Target, a DUF4440 domain-containing protein from Cytophagales: MNPMIIKRRLNLQKAYHACLGAVLAVDSTVTLAQKMDNEMETEIKQAVAIFDQATARRDIETLKSVLHPDYRVTANRFRGTPGTTLITRETYLEMMKDGKIGGTKYEEEFRQISVTGHTAMVDVMLREIGVPAMHKYLFLVQNEKDDWQIISDLPIVIK

Starting minibinder, 63 residues: MELTVEELKEVHADTVTADEFREALRGYDLSDETIDALVEPFTTGFFSVNPERLAAELERLRR

The site combined a hydrophobic patch on the target's strands (Val73, Ala75, Ile87) with helical Met95 and loops bearing Arg79, Ile101 and Pro132. Binder residues 15 to 18 lay along target Arg79, while a second binder loop brought Phe46 and Phe47 to the hydrophobic surface. All structures and outcomes here are a model's predictions, unverified by experiment.

Each step mutated the reference, the best binder up to that point.

## Step 1: H12Y/F46P/R53Y

Binder His12, in helix 1, hydrogen-bonded to target Arg79 and lay against Pro132. Phe46 rested on target Met95, and Arg53, in helix 4, grazed Gly99 and Lys100. The triple change increased predicted affinity and became the reference.

Tyr12 kept the histidine's contacts and added packing against target Arg79, Pro46 settled on Ala75 and Ile87, and Tyr53 met Lys100. Binder Phe47 traded target Phe78 for Met95, and binder Asn50 gained hydrogen bonds to the backbone of target Lys100 and Gly102. Aromatic rings suit the long stems of arginine and lysine, but no single mutation could be credited.

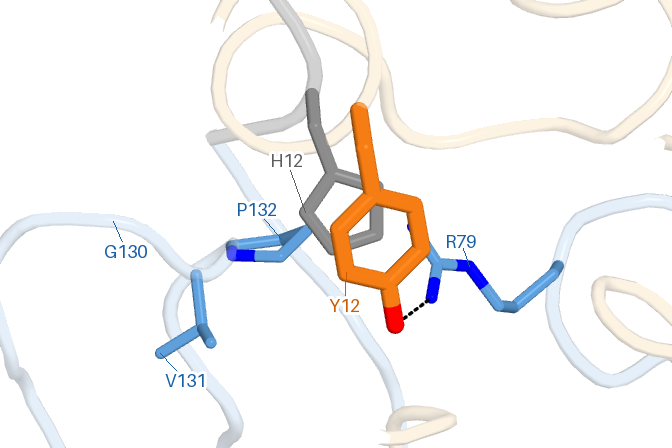
H12Y near target Arg79 and Pro132, with the old side chain gray, the new one orange and target residues blue. Here and below, any dashes link polar atoms that lie close in one sampled model; only those that persist from model to model count as bonds in the text.

## Step 2: D14L/A18V/F42L/Y53Q

The binder backbone at Asp14 and Ala18 hydrogen-bonded to target Lys159 and Arg79, respectively. Phe42, in helix 3, leaned on target Arg79, and Tyr53 on Lys100. Predicted affinity declined from the reference.

The model could not place the variant reliably. Removing two rings from basic target side chains may have cost packing.

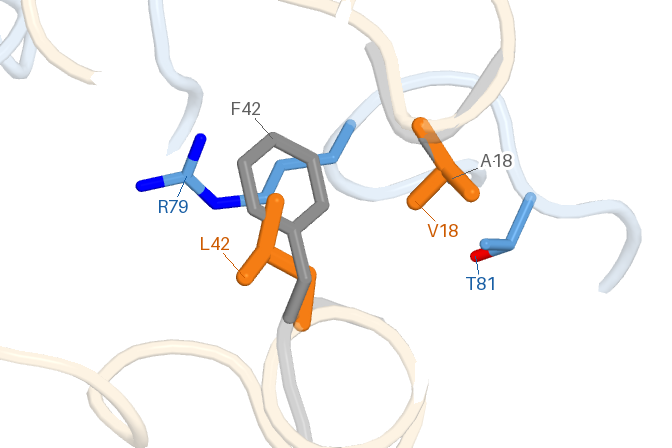
F42L and A18V beside target Arg79 and Thr81.

## Step 3: A13L/F42Q/T43S/N50D

Binder Ala13 sat against target Gly130 and Val131, Phe42 against Arg79, and Thr43 against Thr81. Asn50 bonded to the target backbone at Lys100 and Gly102. Together, the mutations appeared to disfavor binding strongly in the model.

No dependable pose emerged. Aspartate lacks asparagine's side-chain hydrogen-bond donor, and leucine may have crowded the alanine's site, but the causes were not separable.

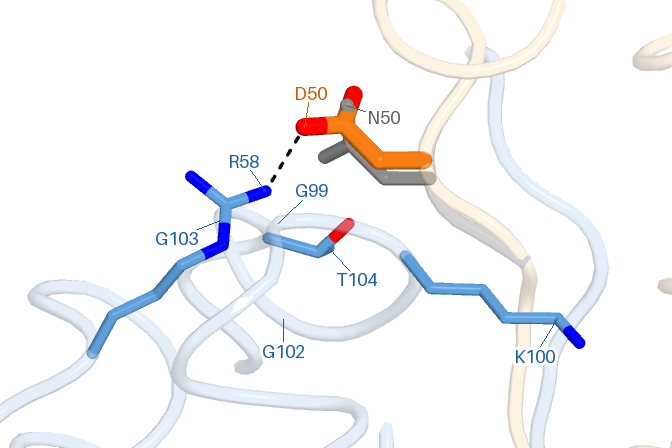
N50D near target Arg58, Lys100 and Gly102.

## Step 4: P46R

Binder Pro46 lay on target Ala75 and Ile87. The P46R mutant was expected to bind less avidly than the reference.

Its placement was uncertain. Arginine probably suited this nonpolar patch poorly, and it also removed proline's restraint on the loop.

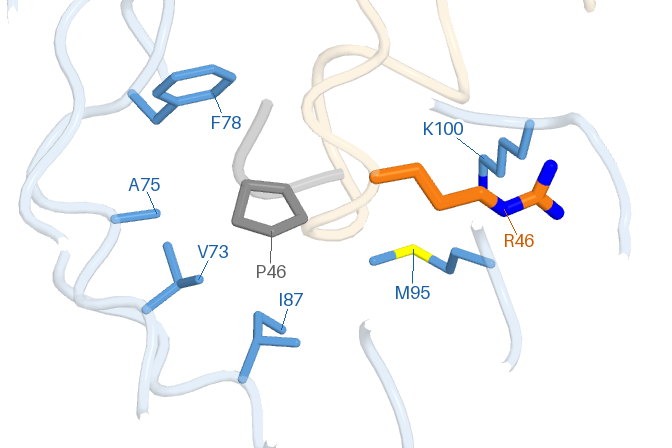
P46R laid onto the earlier design's pose, near target Val73, Ala75 and Ile87.

## Step 5: A13T/P41A/F42W

Binder Ala13 touched target Gly130 and Val131, while Pro41 and Phe42, in helix 3, touched Lys100 and Arg79. Carrying these mutations, the binder was predicted to attach less firmly.

The model settled on no clear arrangement. Tryptophan preserved an aromatic ring at 42, so either its size or the accompanying changes presumably mattered.

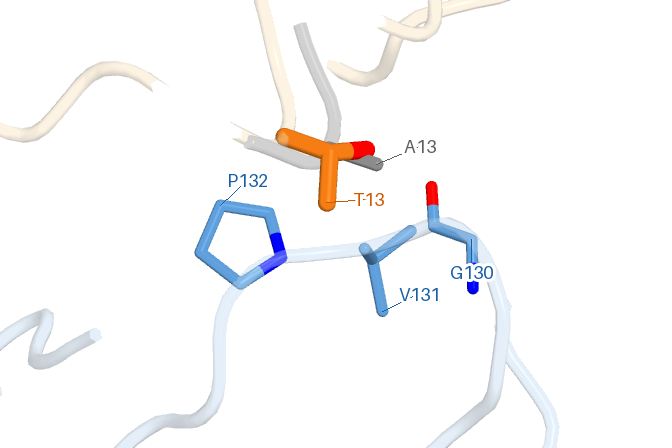
A13T beside target Gly130, Val131 and Pro132.

## Step 6: F47K

Phe47, in the binder's second loop, rested on target Met95 and Ile101. The change to lysine sharply decreased predicted affinity.

No trustworthy complex was obtained. The loss of the ring, the arrival of a long cationic chain, or both could have been responsible.

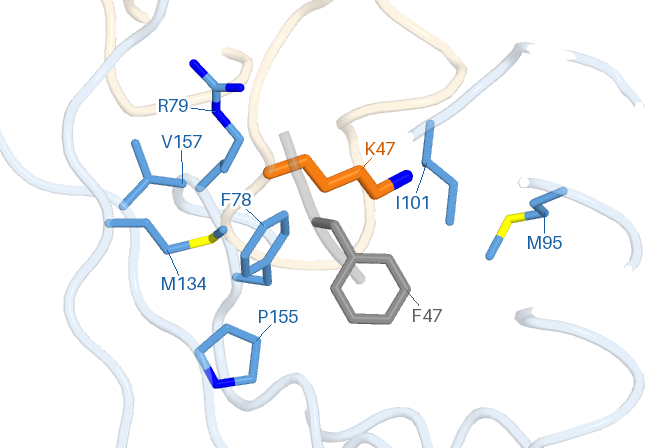
F47K laid onto the earlier design's pose, near target Phe78, Met95 and Ile101.

## Step 7: F47D

The same binder phenylalanine, lying on target Met95 and Ile101, was replaced by aspartate. Predicted affinity improved, and this variant became the reference.

Asp47 only brushed target Thr55, Phe78, Tyr92, Ile101 and Met134. Binder Pro46 gained packing on target Tyr92 and Ile101, while binder Tyr12 lost its packing on target Arg79. These contacts did not readily explain the gain. The ring was evidently dispensable, however, and the contrast with lysine suggested a preference for negative charge or a short side chain.

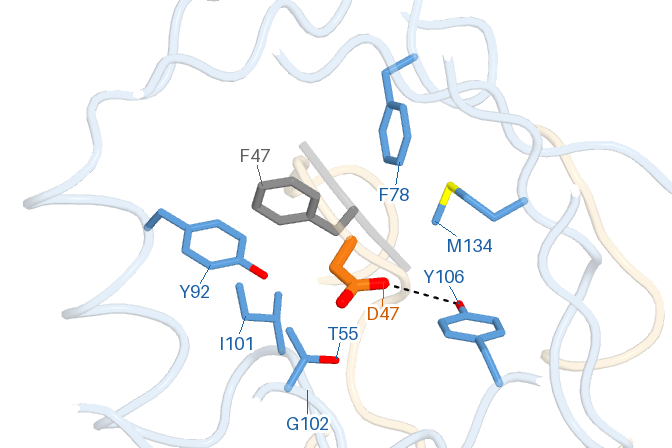
F47D among target Phe78, Tyr92, Ile101 and Met134.

## Step 8: G45Y/N50S/R62Q

Binder Gly45 skimmed target Phe78, Ile87, Met95 and Ile101, and Asn50 shared a backbone hydrogen bond with Lys100. Arg62, in helix 4, had no lasting contact. As a set, the mutations appeared to favor binding in the model and were carried forward.

Tyr45 covered target Met95 and Lys100, plausibly filling space that glycine left empty. Ser50 kept the backbone bond, added a hydrogen bond to the backbone of target Gly99 and touched Ile101. Gln62 stayed clear. Binder Pro46 moved from target Tyr92, Met95 and Ile101 to Ala75 and Phe78, and binder Asp47 came against target Tyr92.

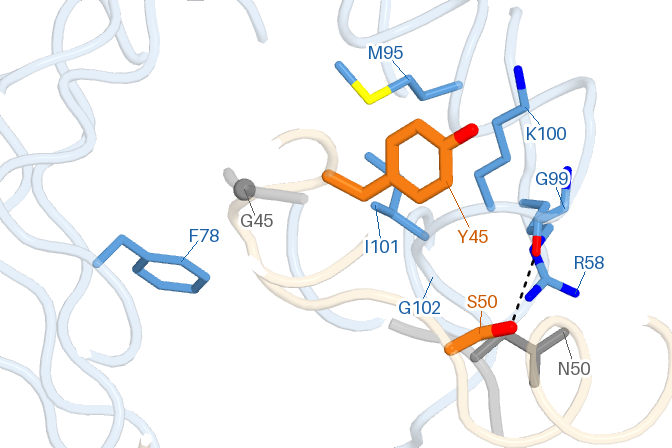
N50S and G45Y near target Met95, Gly99, Lys100 and Ile101.

## Step 9: A13T/T44W/S48W

Binder Ala13 touched target Gly130, Thr44 had no persistent partner, and Ser48 hydrogen-bonded to Arg79. The mutant was expected to bind far less avidly than the reference.

It could not be positioned with confidence. Two tryptophans in and beside the closely fitted binder loop may have been too bulky.

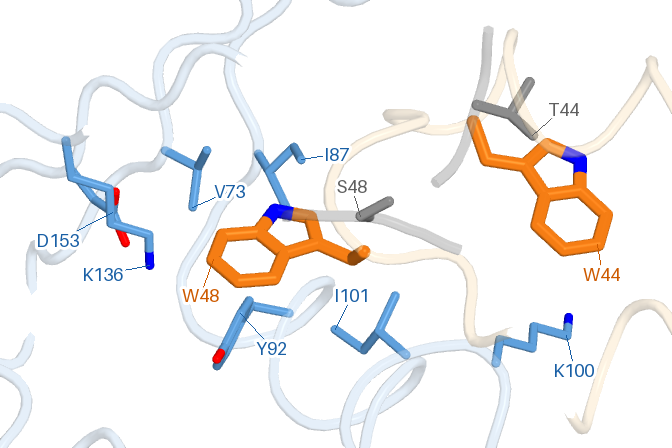
S48W and T44W with target Tyr92, Ile101 and Lys136.

## Step 10: D14G/T17Q/Y45R

The backbone of binder Asp14 bonded to target Lys159, Thr17 lay on Arg79 and Gly80, and Tyr45 covered Met95 and Lys100. With these mutations, the binder was predicted to attach much less firmly.

Gly14 lost contact, and Gln17 retained only target Arg79. Arg45 kept the tyrosine's partners but brought a positive charge close to target Lys100. Repulsion was a likely contributor, and glycine may also have loosened helix 1.

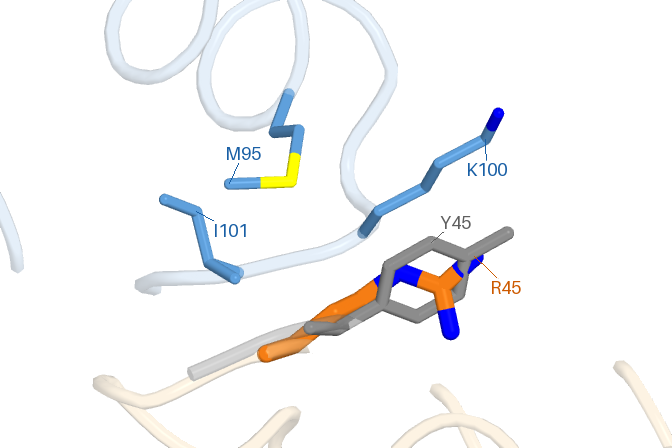
Y45R beside target Met95, Lys100 and Ile101.

## Step 11: A13M/Y45W/P46R

Binder Ala13 met target Gly130, Tyr45 met Met95 and Lys100, and Pro46 met Ala75, Phe78 and Ile87. The combined change greatly decreased predicted affinity.

The pose was unresolved. P46R had already fared poorly alone, so the result said little about methionine or tryptophan.

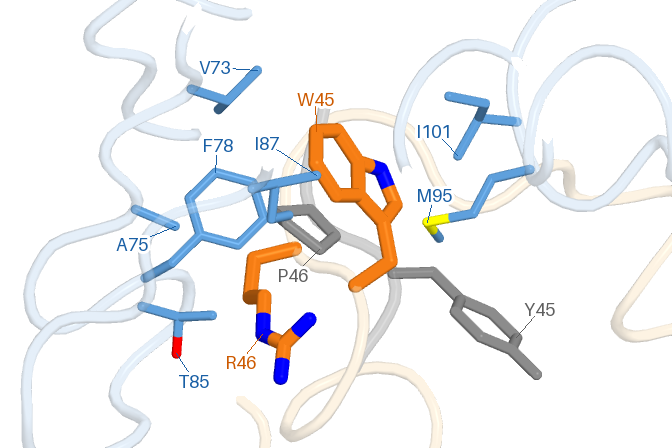
P46R and Y45W near target Ala75, Phe78, Ile87 and Met95.

## Step 12: S48G

Ser48, in the binder's second loop, hydrogen-bonded to target Arg79. Predicted affinity showed no real departure from the reference, which was retained.

Gly48 made only glancing contacts with target Phe78, Lys100, Ile101, Gly102 and Met134, while binder Ser50 gained a hydrogen bond to target Arg58. One bond may have compensated for the other.

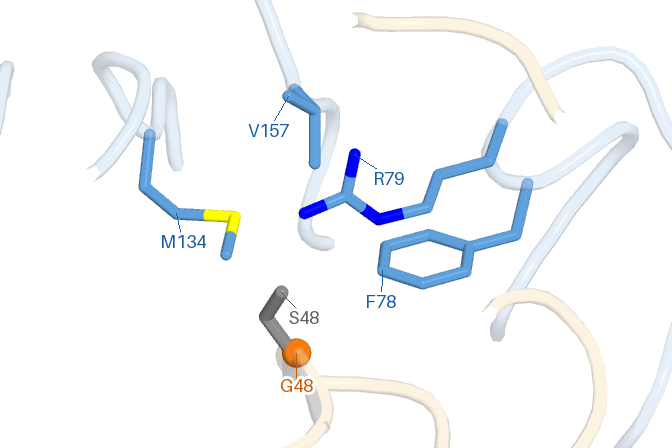
S48G near target Phe78, Arg79 and Met134.

## Step 13: V5T/D14E/E33D/S48G

Binder Val5 and Glu33, in helices 1 and 3, made no regular contact. The Asp14 backbone bonded to target Lys159, and Ser48 to Arg79. Taken together, the mutations appeared to favor binding in the model and gave a new reference.

Thr5 and Asp33 remained off the interface, Glu14 merely grazed target Lys159, and Gly48 made the same light contacts as before. Binder Ser50 exchanged its bond to target Gly99 for one to Arg58. The binder's Phe42 backbone gained a hydrogen bond to target Arg79 as Tyr12 lost one, and Pro46 left target Phe78. Since S48G alone was neutral, the other mutations probably contributed, though the contacts did not show how.

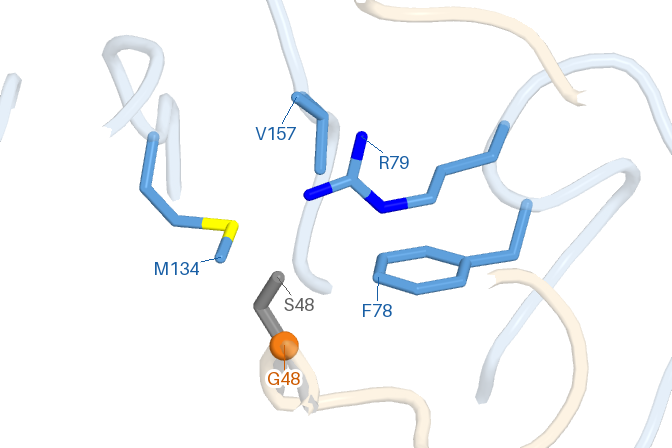
S48G with target Phe78, Arg79, Met134 and Val157.

## Step 14: Y12L/V16I/Y45G/Y53R

Binder Tyr12 lay on target Val131 and Pro132. Val16 bonded through its backbone to target Arg79 and nestled against Val157, Ile158 and Lys159. Tyr45 covered target Met95 and Lys100, and Tyr53 also touched Lys100. The mutant was expected to bind far less avidly.

No reliable geometry was found. Losing three tyrosines at once probably removed too much packing surface.

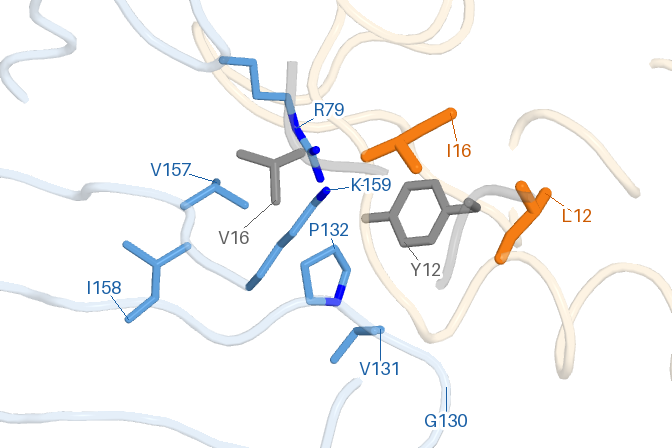
V16I and Y12L laid onto the earlier design's pose, near target Arg79, Pro132 and Val157.

## Step 15: Y12E/E14K/F42V/T43S

Binder Tyr12 rested on target Val131 and Pro132, and Phe42 held Arg79 through packing and a backbone hydrogen bond. Glu14 lightly touched target Lys159, and Thr43 brushed Phe78 and Thr81. Carrying these changes, the binder was predicted to attach much less firmly.

Its position was again undefined. Two rings were gone, and Lys14 may have been repelled by target Lys159.

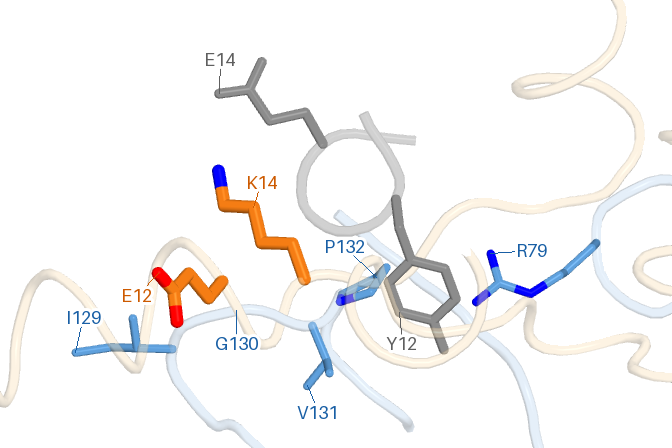
Y12E and E14K laid onto the earlier design's pose, near target Arg79, Val131 and Pro132.

## Step 16: T15Y/D32E/T44M

The backbone of binder Thr15 bonded to target Arg79, while Asp32 and Thr44, in helix 3, lacked stable partners. The change decreased predicted affinity.

Tyr15 kept the backbone bond, Glu32 remained free, and Met44 just reached target Met95. The larger side chains gained almost nothing, but the contacts left the decline unexplained.

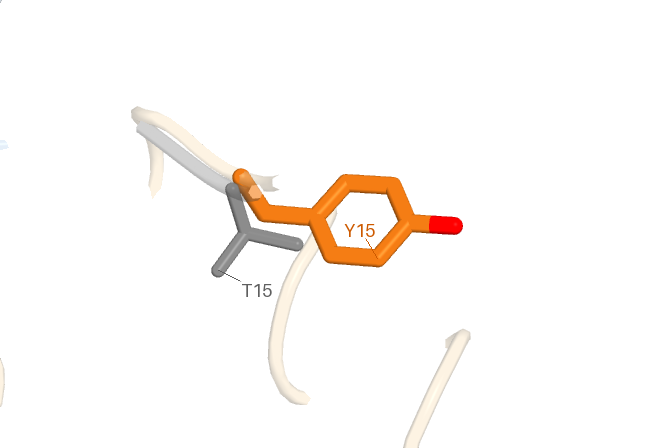
T15Y, with no target residue close enough to be drawn.

## Step 17: F42K/Y45Q/P46W

Binder Phe42 engaged target Arg79, Tyr45 covered Met95 and Lys100, and Pro46 lay on Val73 and Ile87. Predicted affinity fell steeply from the reference.

The model offered no credible pose. Lysine beside target Arg79, the loss of the Tyr45 ring and a bulky replacement for proline were all plausible causes.

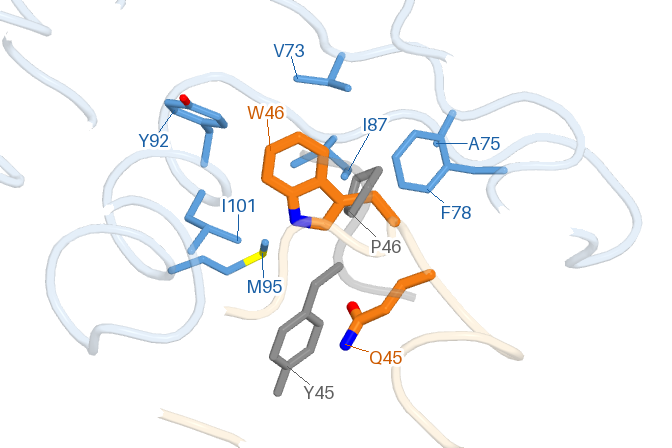
P46W and Y45Q near target Val73, Ile87 and Met95.

## What the target favored

The best design came from step 13 and also carried the mutations of steps 1, 7 and 8. It had a confidently modelled interface and was predicted to bind far better than the starting binder.

Its sequence: MELTTEELKEVYAETVTADEFREALRGYDLSDDTIDALVEPFTTYPDGVSPEYLAAELERLQR

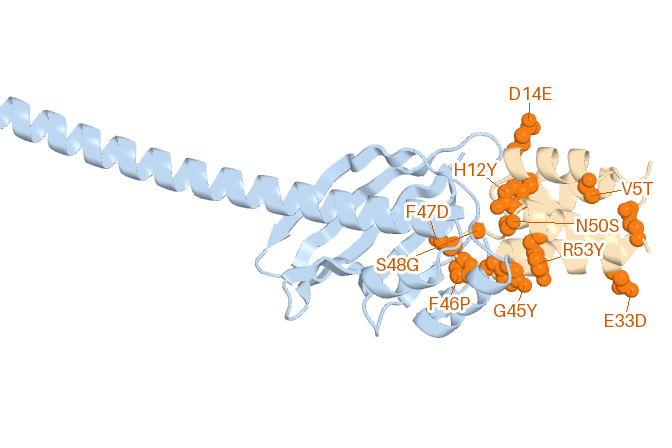
The final complex, with the target pale blue, the binder pale orange and side chains that differ from the start as orange spheres.

The predictions favored a binder that surrounded target Arg79 with backbone hydrogen bonds, from positions 15, 16, 18 and 42, and laid Thr17 and Phe42 against it. Tyrosines suited the flanks, with Tyr12 on target Val131 and Pro132, Tyr45 on Met95 and Lys100, and Tyr53 on Lys100. Small Ala13 fitted against target Gly130, and Val16 against Val157, Ile158 and Lys159. These preferences rested on combined mutations, so their individual weights remained uncertain.

Single mutations gave the firmest evidence, favoring proline over arginine at 46 and aspartate over phenylalanine or lysine at 47. In the final model, Pro46 sat on target Val73 and Ile87. Asp47 hydrogen-bonded to target Tyr92 and formed a salt bridge with Lys136, which may explain the charge preference despite nearby target Asp153. Position 48 accepted serine or glycine, and Ser50 hydrogen-bonded to target Arg58 and the Lys100 backbone.

The predictions argued against positive charge at binder positions 45 to 47 and, less directly, against added bulk at 13, 46 or 48 and the replacement of Phe42 or the interface tyrosines.